User: How can an antibody hold a surface where acidic clusters, basic side chains and hydrophobic patches lie side by side? The target is a putative PIN family toxin from a toxin-antitoxin system of the Terrabacteria group.

Target sequence: MRVVLDTNVLIAAFITQGVCSDLLEHCLRHHTLIVSEFILAEFRRHLVRKFKYSPGEVNEALELLMLKVKMAVPAELENPVCRDPDDDFILGTALAGSAACIVTGDKDLLSLKKYKEIDIISPAQFGEYEARRQR

Starting antibody Fv: VH: QVQLVQSGAEVKKPGSSVKVSCKASGGNTSIRNLHWVRQAPGQGLEWMGGILRTYDGTDYNQRFKGRVTITADESTSTAYMELSSLRSEDTAVYYCARLLITPSGPFGLEYWGQGTLVTVSS VL: DIVMTQTPLSLSVTPGQPASISCRSSQSLLDILGINLLHWYLQKPGQSPQLLIYFASRRLSGVPDRFSGSGSGTDFTLKISRVEAEDVGVYYCMQDYDSPDTFGQGTKLEIK

The two are predicted to dock like this:
């Protein structure tokens, strides 16, 4: 299935071992990860500015990741949806990529539960969600 | 329709601190990706730091060496910038701004507050 | 820090004539996505700065089409095809490729 990982999930997958890194590896092997230039730009910005990686180190990581994912241009939403308008780019990415779900830890996005045909779930919920869709 | 409204002008003595507020109102009131930029009299623009879009991210210009502290209160949609150990060269207009520049274009609008004059004199 | 150098620092232009402002960065602003992280701002007298051009060449909605941006890597140009009285102010280039964000020194545009 087509899956969008929210920026924070993608960041967590790169900086720590745990649920998010296992989820990223699993999705790269068994699903189609959808990203946008927005998600990748925010991923880069946080790694450089918050986690103090050099731009060169982050660019190398991005180059490898870009070989394994599908790019989408975020669709414009008909109306603003999220409290933070930047989160509407996450919805727009999923819409443009025809994603089955968005995986996020963001409580604002999770509170939507669903946007159009797109389910919004936590990293912890992904395993059960995936199992239900295979039935 | 987002508006950023800053606190009023202040006169401070060297060695003291100043805390400038920036309240978002109208439209979406998120204060993520809010940045602080100052402009000394007759000078250019200088970026001080900002709140990153995603959780708990704050980035600072190392030029200020920990003299600047940027905080936020999501319940009131208000960001704060505190500058400590004030010097006469800190006399400037201090702006808050939503600097939202993305590869897909500005999804919302870029917004600047009206500026807050801080004068540091003996 | 990335140093942004603007030339000229001051322009005096007859209304209706073109203007050109150059911005050079101390390192490339072109990211792995092929985007130049270089932006142009105008600060009109007594006002806060306002964005004109983002990603070197993309005009913000509502900005007159007489404004255009070009360039890539380290060399960038803002052009005004026909200067009007309302274009008076100080123009800044800015990069957000690396922390800290840095601005050029500014170019003051005046009407003759």
């Amino acid at each position: 299935m087509r899956v969008v990982l929210d920026t924070n999930v993608l960041i967590a997958a790169f900086i720590t071992q745990g649920v998010c890194s296992d989820l990223l590896e699993h999705c790269l092997r068994h699903h189609t990860l959808i990203v946008s230039e927005f998600i990748l730009a925010e991923f880069r910005r946080h790694l450089v500015r918050k986690f103090k990686y050099s731009p060169g180190e982050v660019n190398e990581a991005l180059e490898l990741l870009m070989l394994k994912v599908k790019m989408a241009v975020p669709a414009e939403l008909e109306n603003p949806v999220c409290r933070d308008p930047d989160d509407d780019f996450i919805l727009g990415t999923a819409l443009a990529g025809s994603a089955a779900c968005i995986v996020t830890g963001d409580k604002d996005l999770l509170s939507l539960k669903k946007y159009k045909e797109i389910d919004i779930i936590s990293p912890a919920q992904f395993g059960e969600y995936e199992a239900r869709r295979q039935r | 329709q987002v508006q950023l409204v800053q606190s009023g002008a202040e006169v401070k003595k060297p060695g003291s601190s100043v805390k400038v507020s920036c309240k978002a109102s109208g439209g979406n009131t998120s204060i993520r990706n809010l940045h602080w930029v100052r402009q000394a009299p007759g000078q250019g623009l200088e970026w001080m730091g900002g709140i990153l879009r995603t959780y708990d991210g704050t980035d600072y210009n190392q030029r200020f060496k920990g003299r600047v502290t940027i905080t936020a209160d999501e319940s009131t949609s208000t960001a704060y910038m505190e500058l400590s150990s004030l010097r006469s060269e800190d006399t400037a207009v201090y702006y808050c701004a939503r600097l939202l520049i993305t590869p897909s274009g500005p999804f919302g609008l870029e917004y600047w507050g009206q500026g807050t004059l801080v004068t540091v004199s003996s | 820090d990335i140093v942004m150098t603007q030339t000229p620092l001051s322009l005096s232009v007859t209304p209706g004539q073109p203007a050109s402002i150059s911005c050079r960065s101390s390192q490339s602003l072109l990211d792995i996505l092929g985007i130049n992280l270089l932006h142009w701002y105008l600060q009109k007298p007594g006002q806060s700065p306002q964005l004109l051009i983002y990603f070197a060449s993309r005009r913000l909605s509502g900005v007159p089409d007489r404004f255009s941006g070009s360039g890539s890597g380290t060399d960038f140009t803002l052009k005004i095809s026909r200067v009007e009285a309302e274009d008076v102010g100080v123009y800044y280039c800015m990069q957000d490729y690396d922390s800290p964000d840095t601005f050029g020194q500014g170019t003051k545009l005046e009407i003759k």

Advisor: It has to match charges locally and cover nonpolar surface without stranding polar groups away from water. All structures and binding effects here are computational judgments, not measurements. Numbering runs sequentially along each chain; binder residues are marked VH or VL.

User: The first step changes VH serine 30 to aspartate and VL tyrosine 97 to phenylalanine. What happens?

Advisor: The pair is predicted to weaken binding. Originally, VH Ser30 in CDR-H1 rests against target Asp84, while VL Tyr97 in CDR-L3 touches target Arg44 and Pro55. Repulsion between aspartates is plausible, but the variant has no reliable modelled position, and neither replacement can be blamed alone.

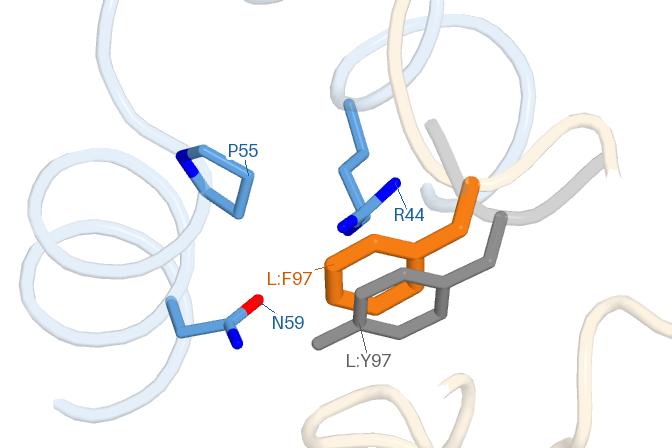
VL tyrosine 97 to phenylalanine, with the old side chain gray, the new one orange, and target Arg44, Pro55 and Asn59 blue. In every panel, a dashed line is a polar contact in that particular model; the text goes by what most predictions agree on, which may be fewer bonds.

User: What about VL tyrosine 97 to arginine alone?

Advisor: This is also expected to be a weaker binder than the start. Its placement is uncertain, so repulsion from target Arg44, which the tyrosine contacts, is only an inference.

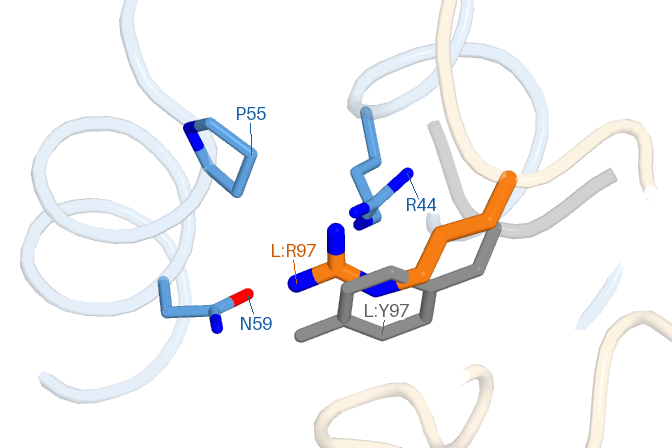
VL tyrosine 97 to arginine, beside target Arg44, Pro55 and Asn59.

User: And VH aspartate 59 to methionine, in CDR-H2?

Advisor: Weaker binding is predicted, so the start remains the best design so far. The aspartate forms salt bridges with target Arg49 and Lys52, which neutral methionine cannot do. That may explain the result, though the new contacts cannot be assigned reliably.

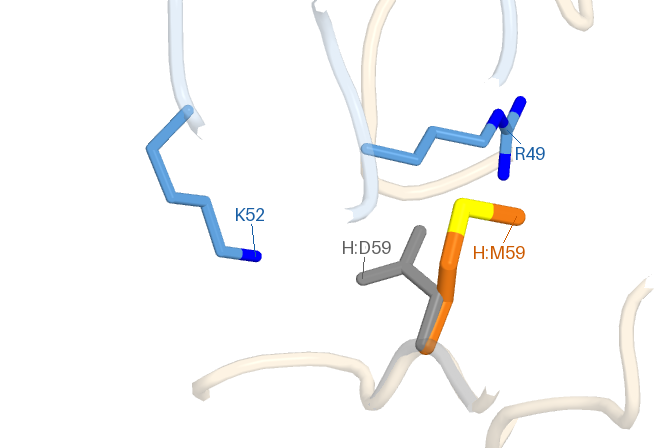
VH aspartate 59 to methionine, overlaid on the earlier pose near target Arg49 and Lys52.

User: How does VH threonine 54 to leucine fare?

Advisor: It is predicted to strengthen binding greatly, and is carried forward. In CDR-H2, threonine touches target Thr7 and hydrogen-bonds to Asn8 and His46. Leucine lies against all three, giving up the side-chain hydrogen bonds but keeping the backbone one to His46. Nonpolar bulk apparently suits this spot better than a hydroxyl.

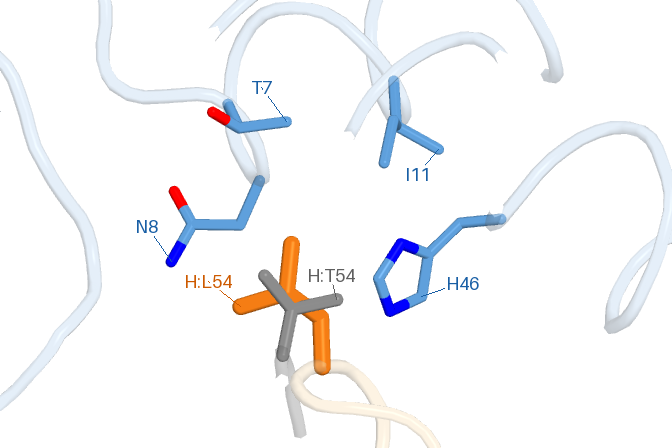
VH threonine 54 to leucine, among target Thr7, Asn8, Ile11 and His46.

User: Next, VH serine 30 to arginine with VH tyrosine 55 to phenylalanine?

Advisor: This is expected to be a stronger binder, and becomes the best design so far. The arginine pairs with target Asp106 and Asp108, although it approaches the like-charged Arg83. In CDR-H2, phenylalanine loses tyrosine's hydrogen bond to the target Asn8 backbone but keeps its contacts with Asn8, Ile11 and Phe51. This step cannot separate their contributions.

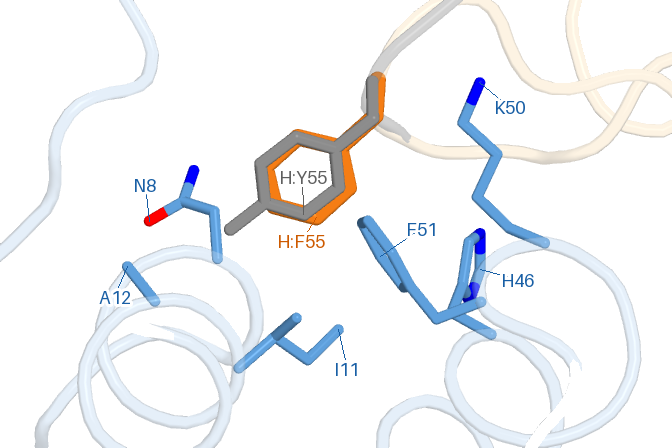
VH tyrosine 55 to phenylalanine, with target residues including Asn8, Ile11 and Phe51.

User: What of VH threonine 58 to asparagine plus VH threonine 102 to methionine?

Advisor: Predicted binding is about the same, and neither is kept. VH Thr58 only grazes target Arg49, and asparagine finds no lasting partner. In CDR-H3, methionine extends contact from target Phe38 to Glu37 and Phe89, but VH Phe107 leaves that same Phe89, so gains and losses may cancel.

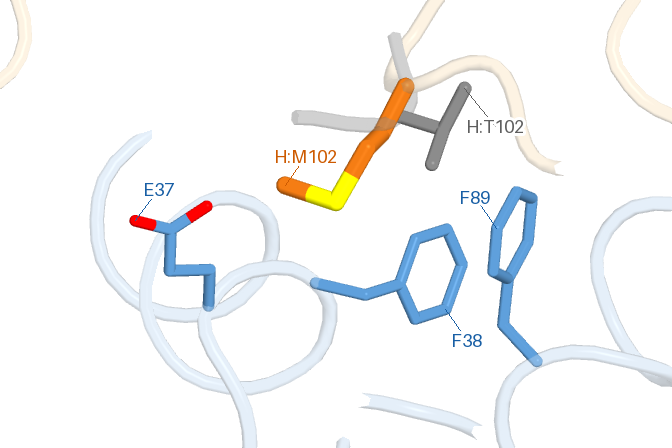
VH threonine 102 to methionine, near target Glu37, Phe38 and Phe89.

User: And VL isoleucine 32 to valine with VL aspartate 96 to glutamate?

Advisor: Together they are predicted to strengthen binding, and both are kept. In CDR-L1, valine retains contact with target Asn59 and Leu62 and adds Glu63. In CDR-L3, glutamate preserves the salt bridge to target Arg45, while a backbone hydrogen bond to Arg49 is absent in this model. These modest shifts do not clearly explain the gain.

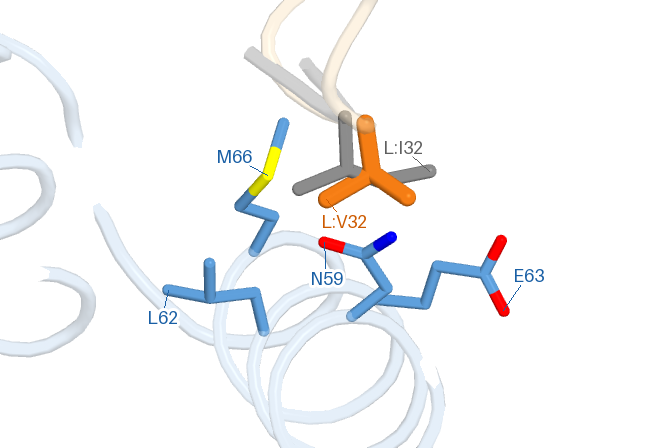
VL isoleucine 32 to valine, beside target Asn59, Leu62, Glu63 and Met66.

User: What does VH aspartate 59 to serine do?

Advisor: It is predicted to weaken binding. Serine still touches target Arg49 and hydrogen-bonds to its backbone, but the salt bridges to Arg49 and Lys52 disappear. As with methionine, the missing negative charge is the likely cause.

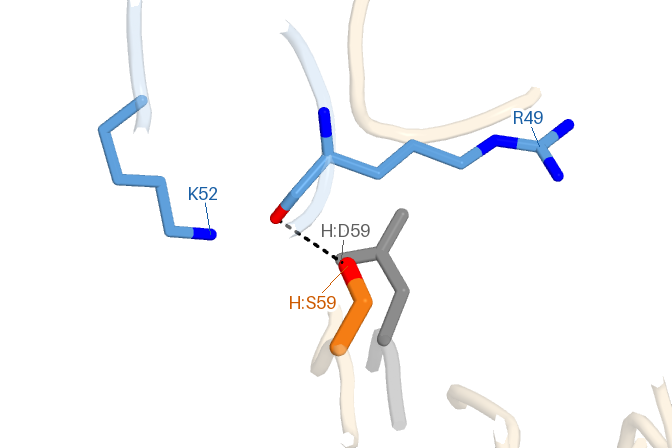
VH aspartate 59 to serine, with target Arg49 and Lys52.

User: Suppose the next step returns VH arginine 30 to serine?

Advisor: The result is expected to be a stronger binder, and is the new best design so far. Serine rests on target Pro85, giving up the bridge to Asp108 but avoiding Arg83, which may relieve repulsion. This suggests that VH Phe55 drove the earlier paired gain, although VL has changed since then.

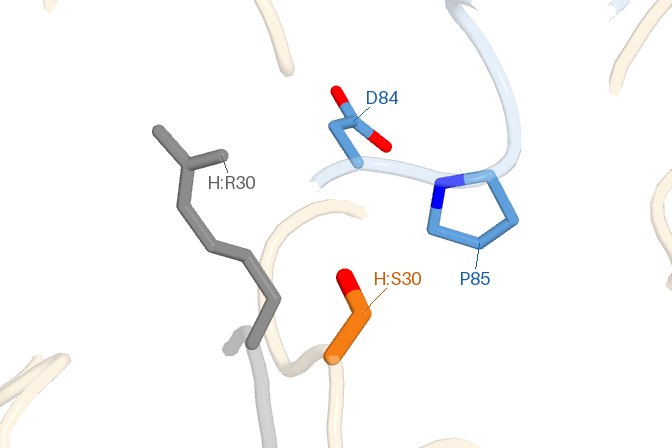
VH arginine 30 to serine near target Asp84 and Pro85, with the old binder overlaid on the new pose.

User: How about VH leucine 54 to asparagine with VH phenylalanine 107 to tyrosine?

Advisor: Binding is predicted to weaken. Asparagine hydrogen-bonds to target Asn8 but loses leucine's contact with Thr7. In CDR-H3, tyrosine keeps target Ala41 but loses Arg45. The result fits a nonpolar preference at VH position 54, though either replacement could be responsible.

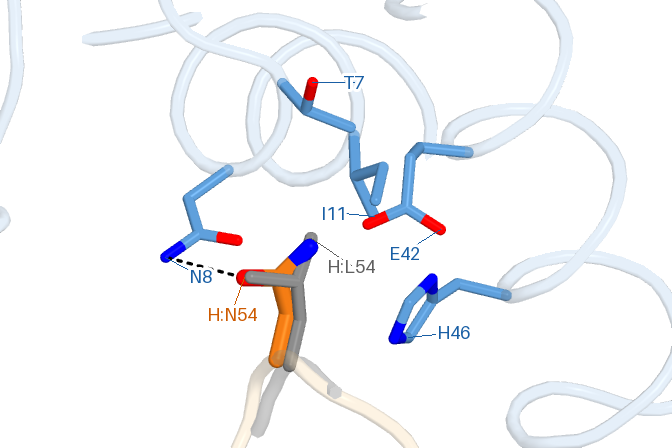
VH leucine 54 to asparagine, among target Thr7, Asn8, Ile11, Glu42 and His46.

User: And VH glycine 105 to methionine, in CDR-H3?

Advisor: That is expected to be a much weaker binder. Glycine just brushes target Phe38 and Ala41, and methionine makes no persistent contact. Nearby, VH Pro103 loses its backbone hydrogen bond with target Phe38, and VH Ile101 leaves target Phe89. The added side chain probably disturbs the loop's fit.

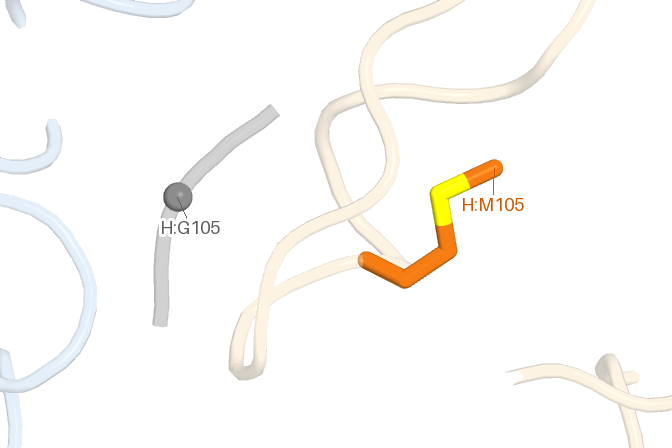
VH glycine 105 to methionine, with the old binder overlaid on the new pose.

User: What follows from VH aspartate 59 to tryptophan with VL tyrosine 97 to aspartate?

Advisor: The pair is predicted to weaken binding greatly. Tryptophan touches target Arg49 but forfeits both salt bridges. VL Asp97 gains one with target Arg44 while losing Pro55 and Asn59. Losing the VH acid probably contributes, but its share is unknown.

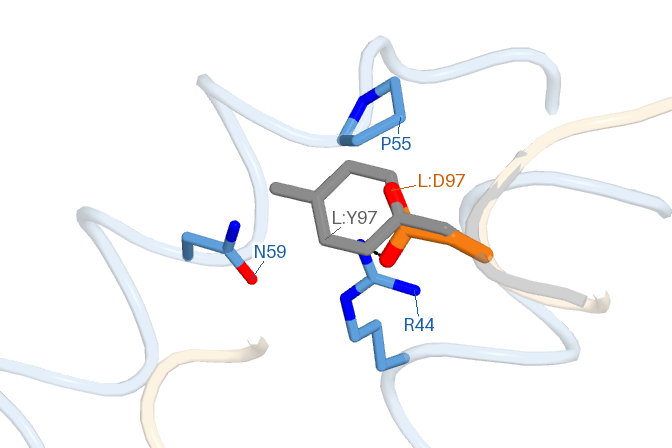
VL tyrosine 97 to aspartate, beside target Arg44, Pro55 and Asn59.

User: What about VL serine 99 to aspartate?

Advisor: Binding is predicted to stay about level, so serine remains. This CDR-L3 aspartate keeps the contact with target Arg49 and adds a salt bridge to Lys52. Since VH Asp59 already pairs with that lysine, another acid may add little.

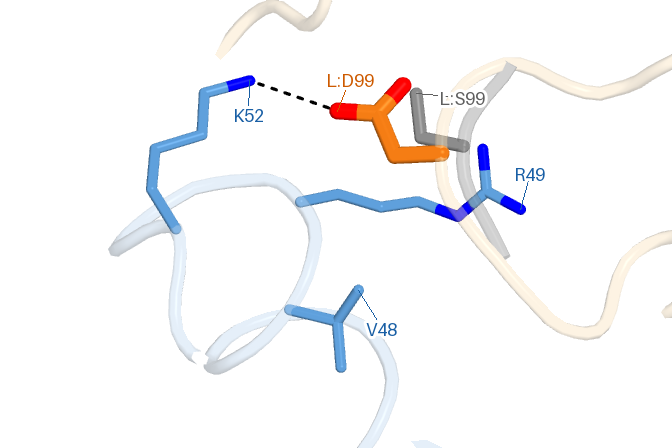
VL serine 99 to aspartate, near target Val48, Arg49 and Lys52.

User: And VH glycine 105 to tyrosine?

Advisor: This is expected to be a far weaker binder. Tyrosine only skims target Phe89, while VH Ile101 loses that residue and VH Asn33 loses its hydrogen bond to target Asp86. Taken with methionine, this suggests the loop needs glycine's small size or backbone freedom.

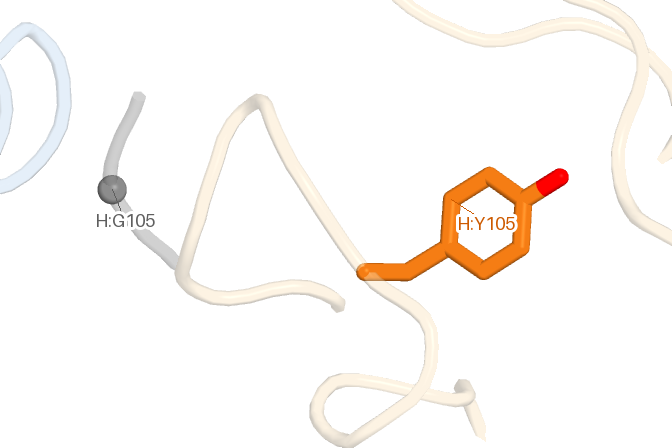
VH glycine 105 to tyrosine, with the old binder superimposed on the new pose.

User: How does VH arginine 53 to lysine compare?

Advisor: Predicted binding is essentially unchanged, and arginine stays. From CDR-H2, arginine bridges to target Glu42, Asp84, Asp86 and Asp87; lysine keeps the bridges to Asp84 and Asp87. Positive charge in this acidic cluster may matter more than the exact pairings.

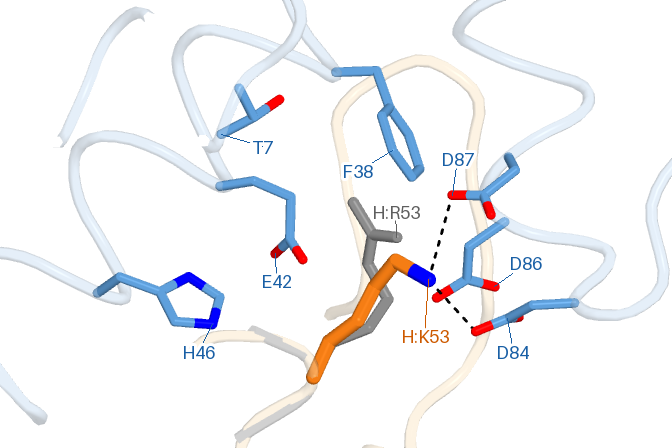
VH arginine 53 to lysine, with target residues including Glu42, Asp84, Asp86 and Asp87.

User: And VL tyrosine 97 to threonine?

Advisor: It is expected to bind about as well, and is not adopted. Tyrosine contacts target Arg44, Pro55 and Asn59, whereas threonine has no stable partner. The ring therefore seems dispensable here, so the earlier arginine result may reflect charge more than lost packing.

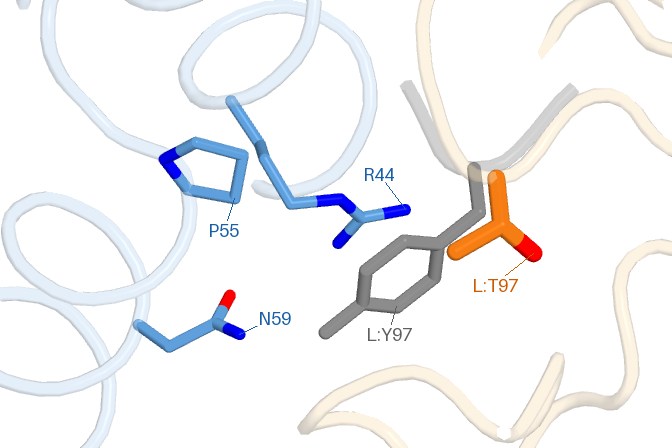
VL tyrosine 97 to threonine, beside target Arg44, Pro55 and Asn59.

User: Which design is best overall, and what does this target want?

Advisor: The best carries VH Leu54, VH Phe55, VL Val32 and VL Glu96, with VH Ser30 restored. It is expected to be a much stronger binder than the start, and its interface is modelled with confidence.

Final sequence: VH: QVQLVQSGAEVKKPGSSVKVSCKASGGNTSIRNLHWVRQAPGQGLEWMGGILRLFDGTDYNQRFKGRVTITADESTSTAYMELSSLRSEDTAVYYCARLLITPSGPFGLEYWGQGTLVTVSS VL: DIVMTQTPLSLSVTPGQPASISCRSSQSLLDVLGINLLHWYLQKPGQSPQLLIYFASRRLSGVPDRFSGSGSGTDFTLKISRVEAEDVGVYYCMQEYDSPDTFGQGTKLEIK

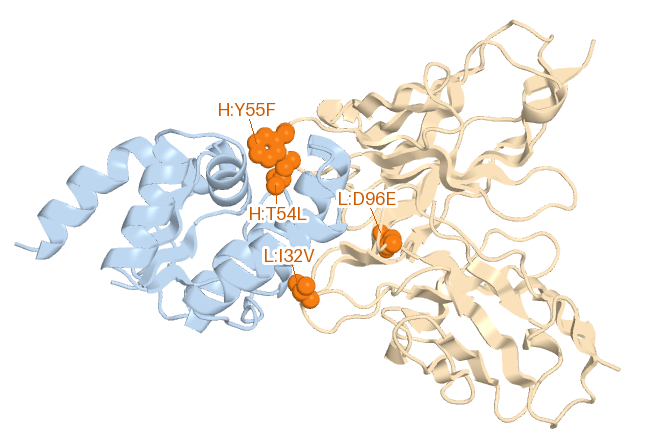
The final complex, with the target pale blue, the binder pale orange and side chains that differ from the start as orange spheres.

The predictions favor nonpolar side chains against target Thr7, Ile11, His46 and Phe51: most clearly VH Leu54, and probably VH Phe55. They favor an acid at VH position 59, facing target Arg49 and Lys52, and accept arginine or lysine at VH position 53, facing the acidic cluster. VL Val32 against target Leu62 and VL Glu96 against target Arg45 are supported only as a pair.

They disfavor bulk in place of VH Gly105, removal of the charge on VH Asp59, and arginine at VH position 30 or VL position 97, both near target arginines. An extra salt bridge does not by itself bring stronger predicted binding, and a residue that hardly meets the target can still be among the hardest to replace.